Mutating an antibody Fv against a carrier domain-containing protein

The antibody covers a patch of this carrier domain-containing protein where a glycine-rich loop runs into a helix with exposed hydrophobic side chains, beside a stretch ending in a short second helix. Nothing here has been assayed; every structure and every effect on binding is a model's prediction.

Target sequence: MKDKVEGIIFAAVDGLSHVLAQPVDCTAGSETALFGAEGQLDSMSLVSLIVSVEEAVEEAFGVAIVLASEKAMSARRSPFASVASLTEHVVTLIGEHAHA

Starting Fv: VH: QVQLQESGPGLVKPSETLSLTCTVSGSSLTKFLLHWVRQPPGKGLEGLGVIVGDGFTDYNSALMSRVTISKDNSKSQVSLKMSSLTAADTAVYYCARWGVSQLNIVWGQGTTVTVSS VL: DIQMTQSPSSLSASLGDRVTISCSASQGIRGGLNWYQQKPDGTVKLLIYYANKLKSGVPSRFSGSGSGTDYTLTISSLQPEDIATYYCQQWRLFFRTFGGGTKLEIK

Folding the sequences together gives this model.
């Protein structure tokens, strides 16, 4: 699951590179910075990424998740900071649907 | 075509709560960012906050204790509430919608709010 | 919040002049910046998005440049209809912030 989710996120990030002012540098792998002080995305690019990942997760796993909840956005450690943190966030949300 | 219309009271008393509504037509509320902006007479544009996606919000840090933005998808409306009004809150209030594709930005016409005894 | 410092606050120039307006951000914004024109009637028009991309229908005498924290709007040859107040706005973060504005007048 984790590897498949990470692949979804990298594909979504790659899709953004065609519309960004600067392409996302993914050479750091799972530690690739996405959003925040160290992040490579602006707010509108993050919205686009969120939409793409939610759609791809629903296609791949059959679950409709909400990435940008008020709880997630107010978290002390942002799930949107890196590919790794976003991967963990998505896996957690998929797991929560499995137990609901 | 996306259109935005602000509505609310024109005159409000100090210490009361302002309640404004932005009605969005021609688009779903779930895929866009809406921004509330104001402009006091003779002054510049000042952002109040945004609401995004399924309802997460981010606010002007100087105002966040008294500003709340919310949405009602069934009415295609976004609301602004601002408590503890003073004369300094007199302004034209705008809503604006930001689409992700090529920053398709649509502004409302604005609504004038006067805070006076 | 990202603070946007815009200068000058007002500017008077002659027709045909090259005009430059500056914005400085309190942190890097990676080109997440727009320029707006506000006419005296209060209407706001997008001129430049992504720091340097010209909005469709905006005259080519308008251009934007910059990177990191420092950004510039240029009007290559000032026209009478350019009397307005100009604002920069960052959207690097979800909460948007504006520069203080530059009121442009023709001598």
């Amino acid at each position: 699951m984790k590897d498949k989710v990470e692949g979804i996120i990298f594909a979504a990030v790659d899709g953004l590179s065609h519309v960004l002012a600067q392409p996302v540098d993914c050479t750091a792998g799972s530690e690739t910075a996405l959003f925040g002080a160290e992040g490579q995305l602006d707010s509108m690019s993050l919205v686009s990424l969120i939409v793409s990942v939610e759609e791809a997760v629903e296609e791949a796993f059959g679950v409709a998740i909400v990435l940008a909840s008020e709880k997630a956005m107010s978290a002390r450690r942002s799930p949107f900071a890196s590919v790794a943190s976003l991967t963990e966030h998505v896996v957690t949300l998929i797991g929560e649907h499995a137990h609901a | 075509q996306v259109q935005l219309q602000e509505s609310g009271p024109g005159l409000v008393k100090p210490s009361e709560t302002l309640s404004l509504t932005c009605t969005v037509s021609g688009s779903s509320l779930t895929k866009f960012l809406l921004h509330w902006v104001r402009q006091p007479p003779g002054k510049g544009l000042e952002g109040l906050g945004v609401i995004v996606g399924d309802g997460f919000t981010d606010y002007n840090s100087a105002l966040m204790s008294r500003v709340t933005i919310s949405k009602d998808n069934s009415k295609s409306q976004v609301s602004l509430k601002m408590s503890s009004l003073t004369a300094a809150d007199t302004a034209v209030y705008y809503c604006a919608r930001w689409g992700v594709s090529q920053l398709n930005i649509v502004w409302g016409q604005g609504t004038t709010v006067t805070v006076s005894s | 919040d990202i603070q946007m410092t815009q200068s000058p606050s007002s500017l008077s120039a002659s027709l045909g002049d090259r005009v430059t307006i500056s914005c400085s951000a309190s942190q890097g914004i990676r080109g997440g910046l727009n320029w707006y024109q506000q006419k005296p009637d209060g209407t706001v028009k997008l001129l430049i998005y992504y720091a340097n991309k010209l909005k469709s229908g905006v005259p080519s005498r308008f251009s934007g440049s910059g990177s990191g924290t420092d950004y510039t709007l240029t009007i290559s040859s000032l026209q009478p209809e350019d009397i307005a107040t100009y604002y920069c706005q960052q959207w690097r973060l979800f909460f948007r912030t504006f520069g203080g504005g530059t009121k442009l007048e023709i001598k």

Numbering is sequential along each chain. Antibody residues carry the label VH or VL, and unlabelled residues are the target's. Initially, CDR-L3 lies against Ser43 and the preceding loop, CDR-H3 covers Met44 and Val47, and CDR-H2 reaches Val66 and Met73. Each variant is made from, and compared with, the best design so far.

VH F56S with VL W91Q is a large predicted loss for binding. VH Phe56 rests on Met73, and VL Trp91 on Asp42 and Met44. The variant cannot be placed reliably, perhaps because polar side chains replace both rings.

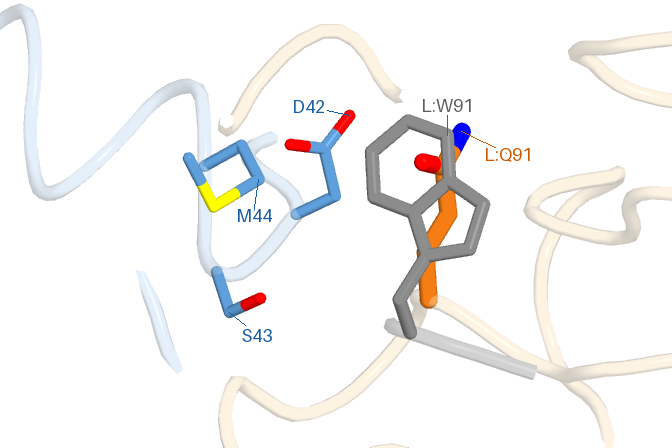
VL W91Q is laid onto the earlier pose by Asp42, Ser43 and Met44, with the old side chain gray, the new one orange and target residues blue. Only one of the repeated predictions is pictured each time, with dashes for its possible hydrogen bonds; the discussion ignores those that don't recur across predictions.

With VH V52G and VH F56L, the modelled hold on the target loosens sharply. No dependable complex emerges. VH Val52 only grazes Val47, but glycine there may make CDR-H2 too flexible; the effect of leucine cannot be separated out.

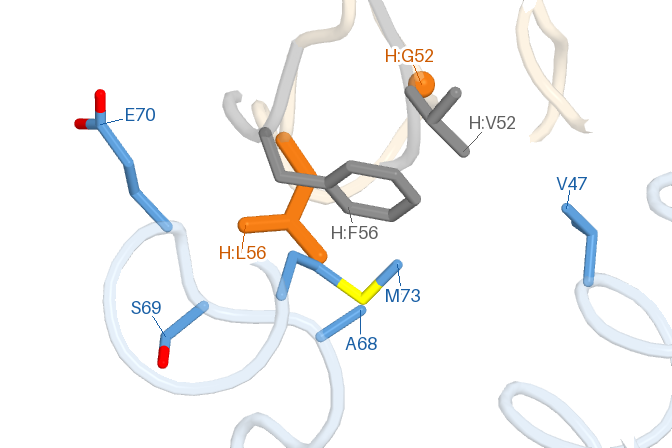
VH V52G and F56L are laid onto the earlier pose near Val47, Ala68 and Met73.

For VH G99D with VL R92L, the prediction is an affinity loss. The pose is uncertain, but leucine cannot reproduce the side-chain hydrogen bonds from VL Arg92 to the backbone of Gly36, Gly39 and Leu41. The aspartate also puts charge near hydrophobic Met44.

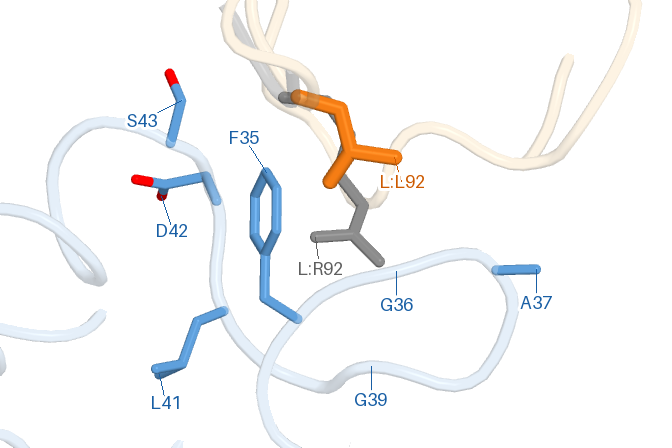
VL R92L is shown with Gly36, Gly39 and Leu41.

The VH F56Y, VL R92L variant shows greatly reduced binding in the model. It too lacks a trustworthy pose. The missing arginine is again a suspect, although the hydroxyl added to the ring facing Met73 may contribute.

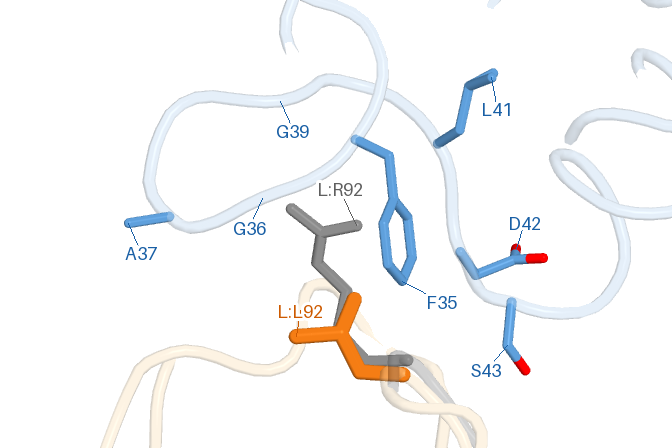
VL R92L appears beside the loop from Phe35 to Ser43.

After VL L93H and VL F94W, predicted affinity is much lower. The backbone of VL Leu93 bonds to Ser43, while VL Phe94 nestles among Phe35, Ser43, Leu46, Val47 and Met73. No clear arrangement is found for the variant; tryptophan may be too bulky here.

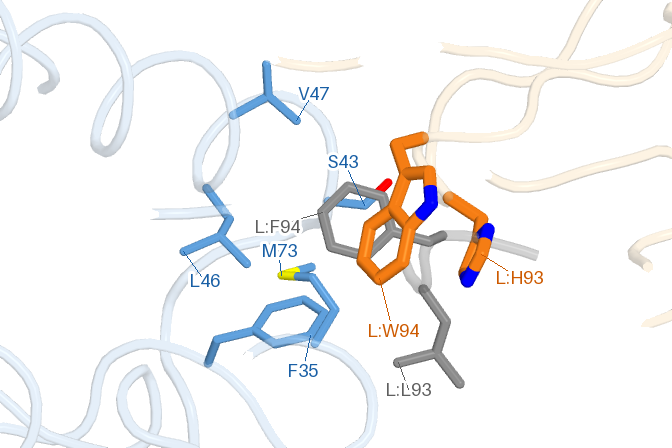
VL L93H and F94W are shown with Phe35, Ser43, Leu46, Val47 and Met73.

VL W91F with VL R92Y is a predicted gain for binding. VL Phe91 keeps the packing on Asp42 and Met44 and adds a backbone bond with Ser43. VL Tyr92 gives up the arginine's bonds to Gly36 and Leu41, but retains the one to Gly39 and lies against Leu41 and Asp42. VL Tyr50 also gains a hydrogen bond to Asp42. Tyrosine seems suited to this loop because it offers both a donor and a flat face. Both mutations are carried forward.

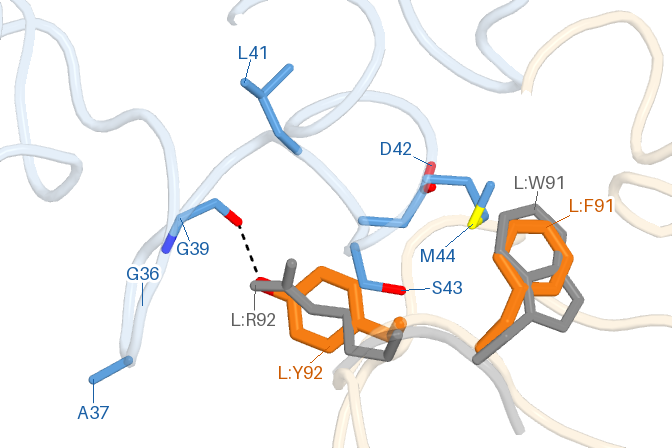
VL W91F and R92Y are shown with Gly39, Leu41, Asp42, Ser43 and Met44.

With VL R30H and VL Y92G, the predicted hold loosens greatly. VL Arg30 hydrogen-bonds to Gln22 and the Gln40 backbone, whereas the shorter histidine only brushes the target. VL Gly92 keeps just the backbone bond with Ser43, so both positions release the loop.

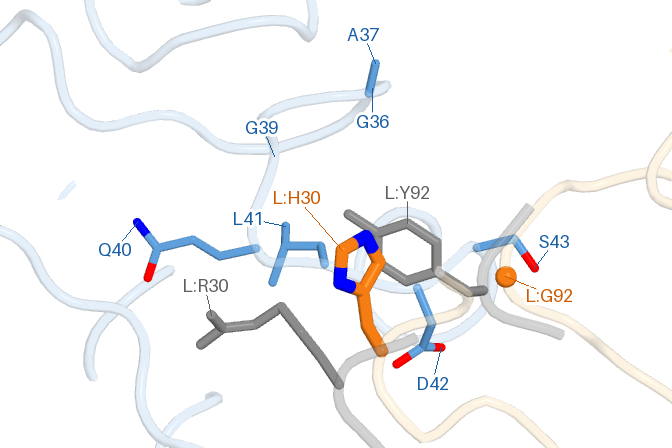
VL R30H and Y92G are shown with Gly39, Gln40, Leu41 and Asp42.

VH F56N with VL R96Q registers as a computed affinity loss. The asparagine still contacts Met73, but the glutamine loses the hydrogen bond from VL Arg96 to Ser43, plausibly for lack of reach.

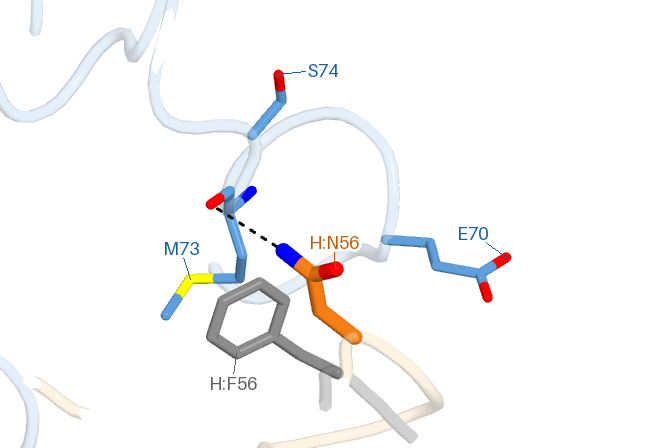
VH F56N is shown with Glu70, Met73 and Ser74.

The VH K31V, VL R30I variant shows far weaker predicted binding. Its position on the target is unresolved. Valine shortens the side chain that meets Val51, and isoleucine cannot make the arginine's polar contacts with Gln22 and Gln40.

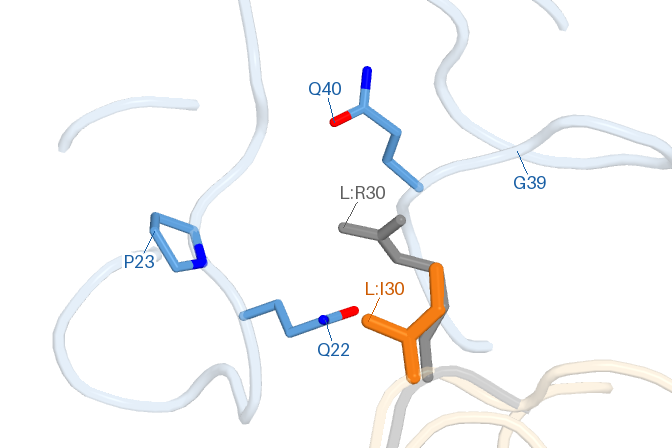
VL R30I is laid onto the earlier pose near Gln22 and Gln40.

After VH F56W and VL Y92E, modelled affinity is lower. Tryptophan reaches Ser74 as well as Met73, but glutamate loses the tyrosine's packing and its Gly39 bond, and VL Arg30 leaves Gln22. A carboxylate probably suits neither backbone carbonyls nor nearby Asp42.

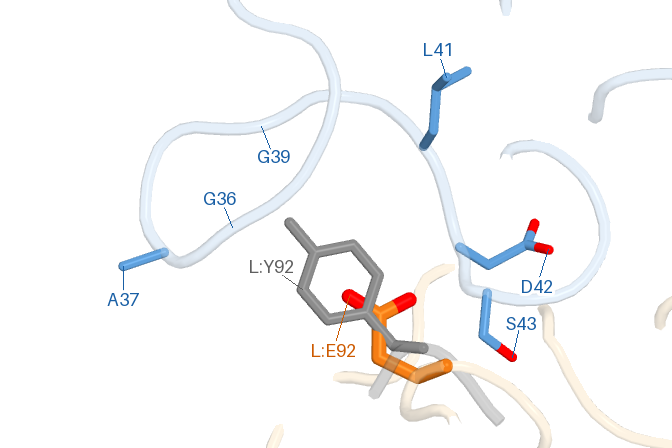
VL Y92E is shown with Gly39, Leu41 and Asp42.

VH D54A with VL Y92E is a heavy loss for predicted binding. The glutamate sheds the same contacts as before. Alanine trades the hydrogen bonds from VH Asp54 to the Ser69 and Glu70 backbone for packing on Ala68, though its own cost is not isolated.

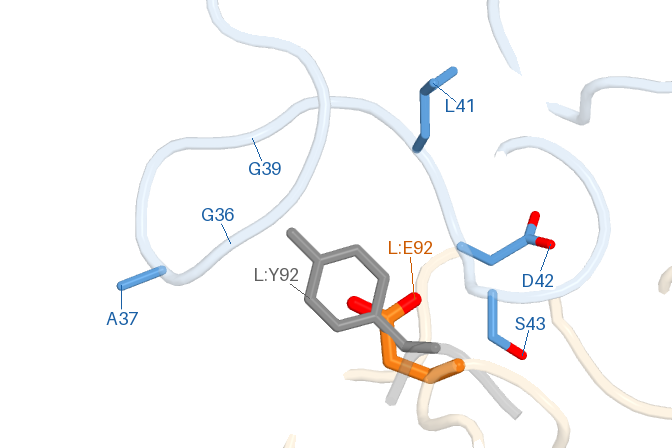
VL Y92E appears with target residues from Gly36 to Ser43.

With VH K31A and VH F56W, the computed hold slackens severely. Alanine may forfeit the lysine's contact with Val51, and tryptophan adds bulk beside Met73, but without a reliable pose the cause stays open.

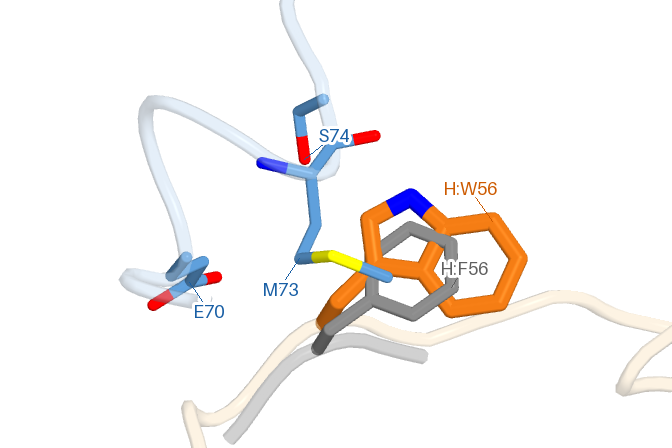
VH F56W is laid onto the earlier pose by Glu70, Met73 and Ser74.

For VH L33P with VL F94Y, the model points to a large affinity loss. No convincing complex forms. Proline could distort CDR-H1 near Met44, while tyrosine brings a hydroxyl into the largely nonpolar surroundings of VL Phe94.

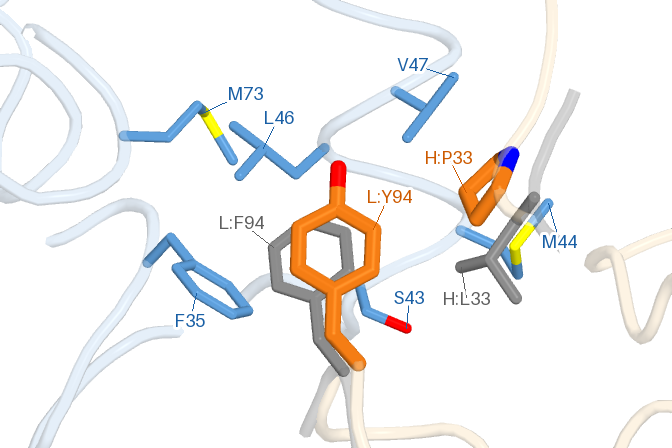
VH L33P and VL F94Y are laid onto the earlier pose near Phe35, Met44, Leu46 and Val47.

The VH L103E, VL Y92D variant shows reduced binding in the prediction. Glutamate abandons the leucine's contact with Met44, and aspartate keeps only the backbone bond with Ser43. A new salt bridge between VH Lys31 and Glu55 apparently does not compensate.

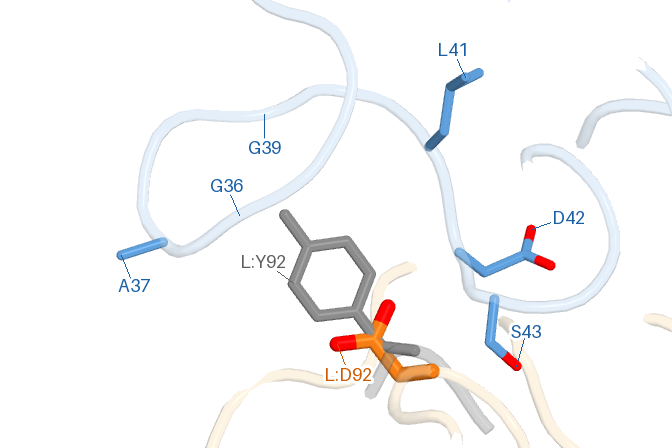
VL Y92D is shown with Gly39, Leu41, Asp42 and Ser43.

After VH F56L and VH V100L, predicted affinity is higher. VH Leu56 shifts from Met73 to Ala68, Ala72 and Phe80, and VH Leu100 covers Val47 and Ser48 as valine did. VH Asp54 gains a backbone bond with Ala68, and VL Tyr92 now also bonds to Gly36. Leucine may seat CDR-H2 better, which would implicate VH V52G in the earlier loss, although the backgrounds differ. Both mutations are kept.

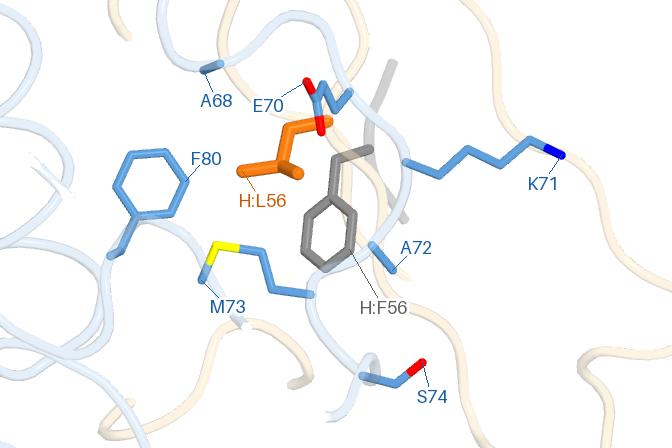
VH F56L is shown with Ala68, Ala72, Met73 and Phe80.

With VH V52I and VL Y92H, the modelled hold loosens drastically. Isoleucine, like valine, scarcely meets Val47. Histidine preserves the Gly39 bond but loses the Gly36 bond and the packing on Leu41 and Asp42, suggesting that a small ring with a donor is insufficient.

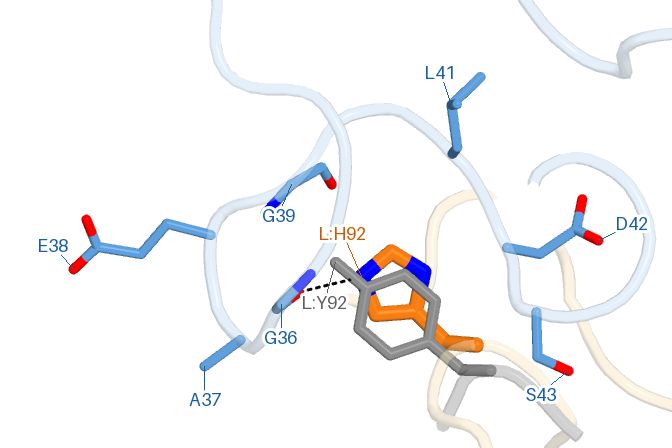
VH V52I's companion mutation, VL Y92H, is shown with Gly36, Gly39, Leu41 and Asp42.

VH D54G with VL K53R comes out as a predicted affinity gain. Glycine gives up the aspartate's packing on Val66 and Ser69, and the backbone bond with Ala68 passes to VH Gly55. The arginine skims Val19 and Ala21, where lysine had no lasting contact. These contacts do not explain the gain, though glycine may let the turn settle. Both mutations are retained.

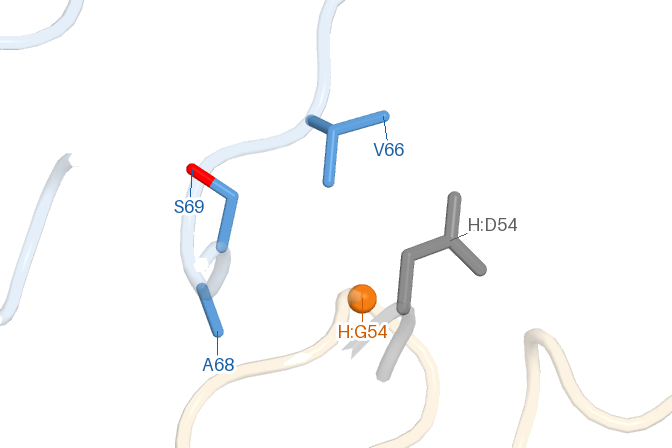
VH D54G is shown with Val66, Ala68 and Ser69.

This variant is the best overall, with a confidently modelled interface and far better predicted binding than the start. It carries VH D54G, F56L and V100L, and VL K53R, W91F and R92Y.

Final Fv: VH: QVQLQESGPGLVKPSETLSLTCTVSGSSLTKFLLHWVRQPPGKGLEGLGVIVGGGLTDYNSALMSRVTISKDNSKSQVSLKMSSLTAADTAVYYCARWGLSQLNIVWGQGTTVTVSS VL: DIQMTQSPSSLSASLGDRVTISCSASQGIRGGLNWYQQKPDGTVKLLIYYANRLKSGVPSRFSGSGSGTDYTLTISSLQPEDIATYYCQQFYLFFRTFGGGTKLEIK

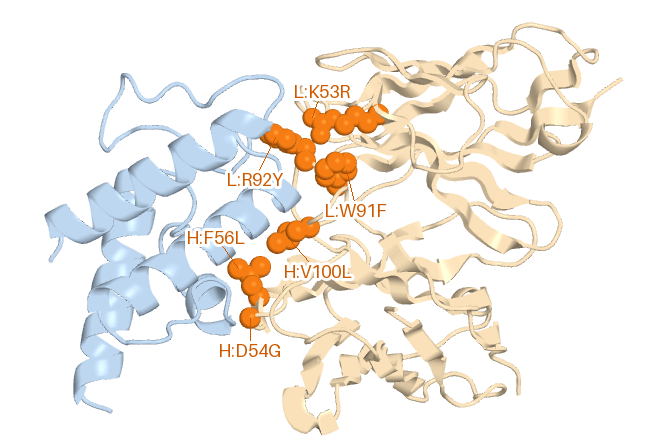
The final complex has the target in pale blue, the Fv in pale orange and the mutated side chains as orange spheres.

The predictions favor a binder centred on Asp42, Ser43 and Met44. CDR-L3 supplies backbone bonds to Ser43, with phenylalanine at VL 91 over Asp42 and Met44, tyrosine at VL 92 to pack and donate hydrogen bonds along the glycine-rich loop, and phenylalanine at VL 94 against Phe35 and Leu46. Long donors serve at VL 30 and 96, where arginines reach Gln22, Gln40 and Ser43, while VL Tyr50 bonds to Asp42. Met44 and Val47 call for hydrophobic cover from VH Leu33, Trp98, Leu100 and Leu103. In CDR-H2, the favored arrangement is a glycine-rich turn bonded to the Ala68 backbone, with VH Leu56 against Met73 and Phe80.

Because mutations came in pairs, individual preferences remain inferences. The predictions argue against acidic, small or purely aliphatic side chains at VL 92, larger or more polar rings at VL 94, negative charge near Met44, and replacing VH Lys31, VH Val52 or the arginines at VL 30 and 96.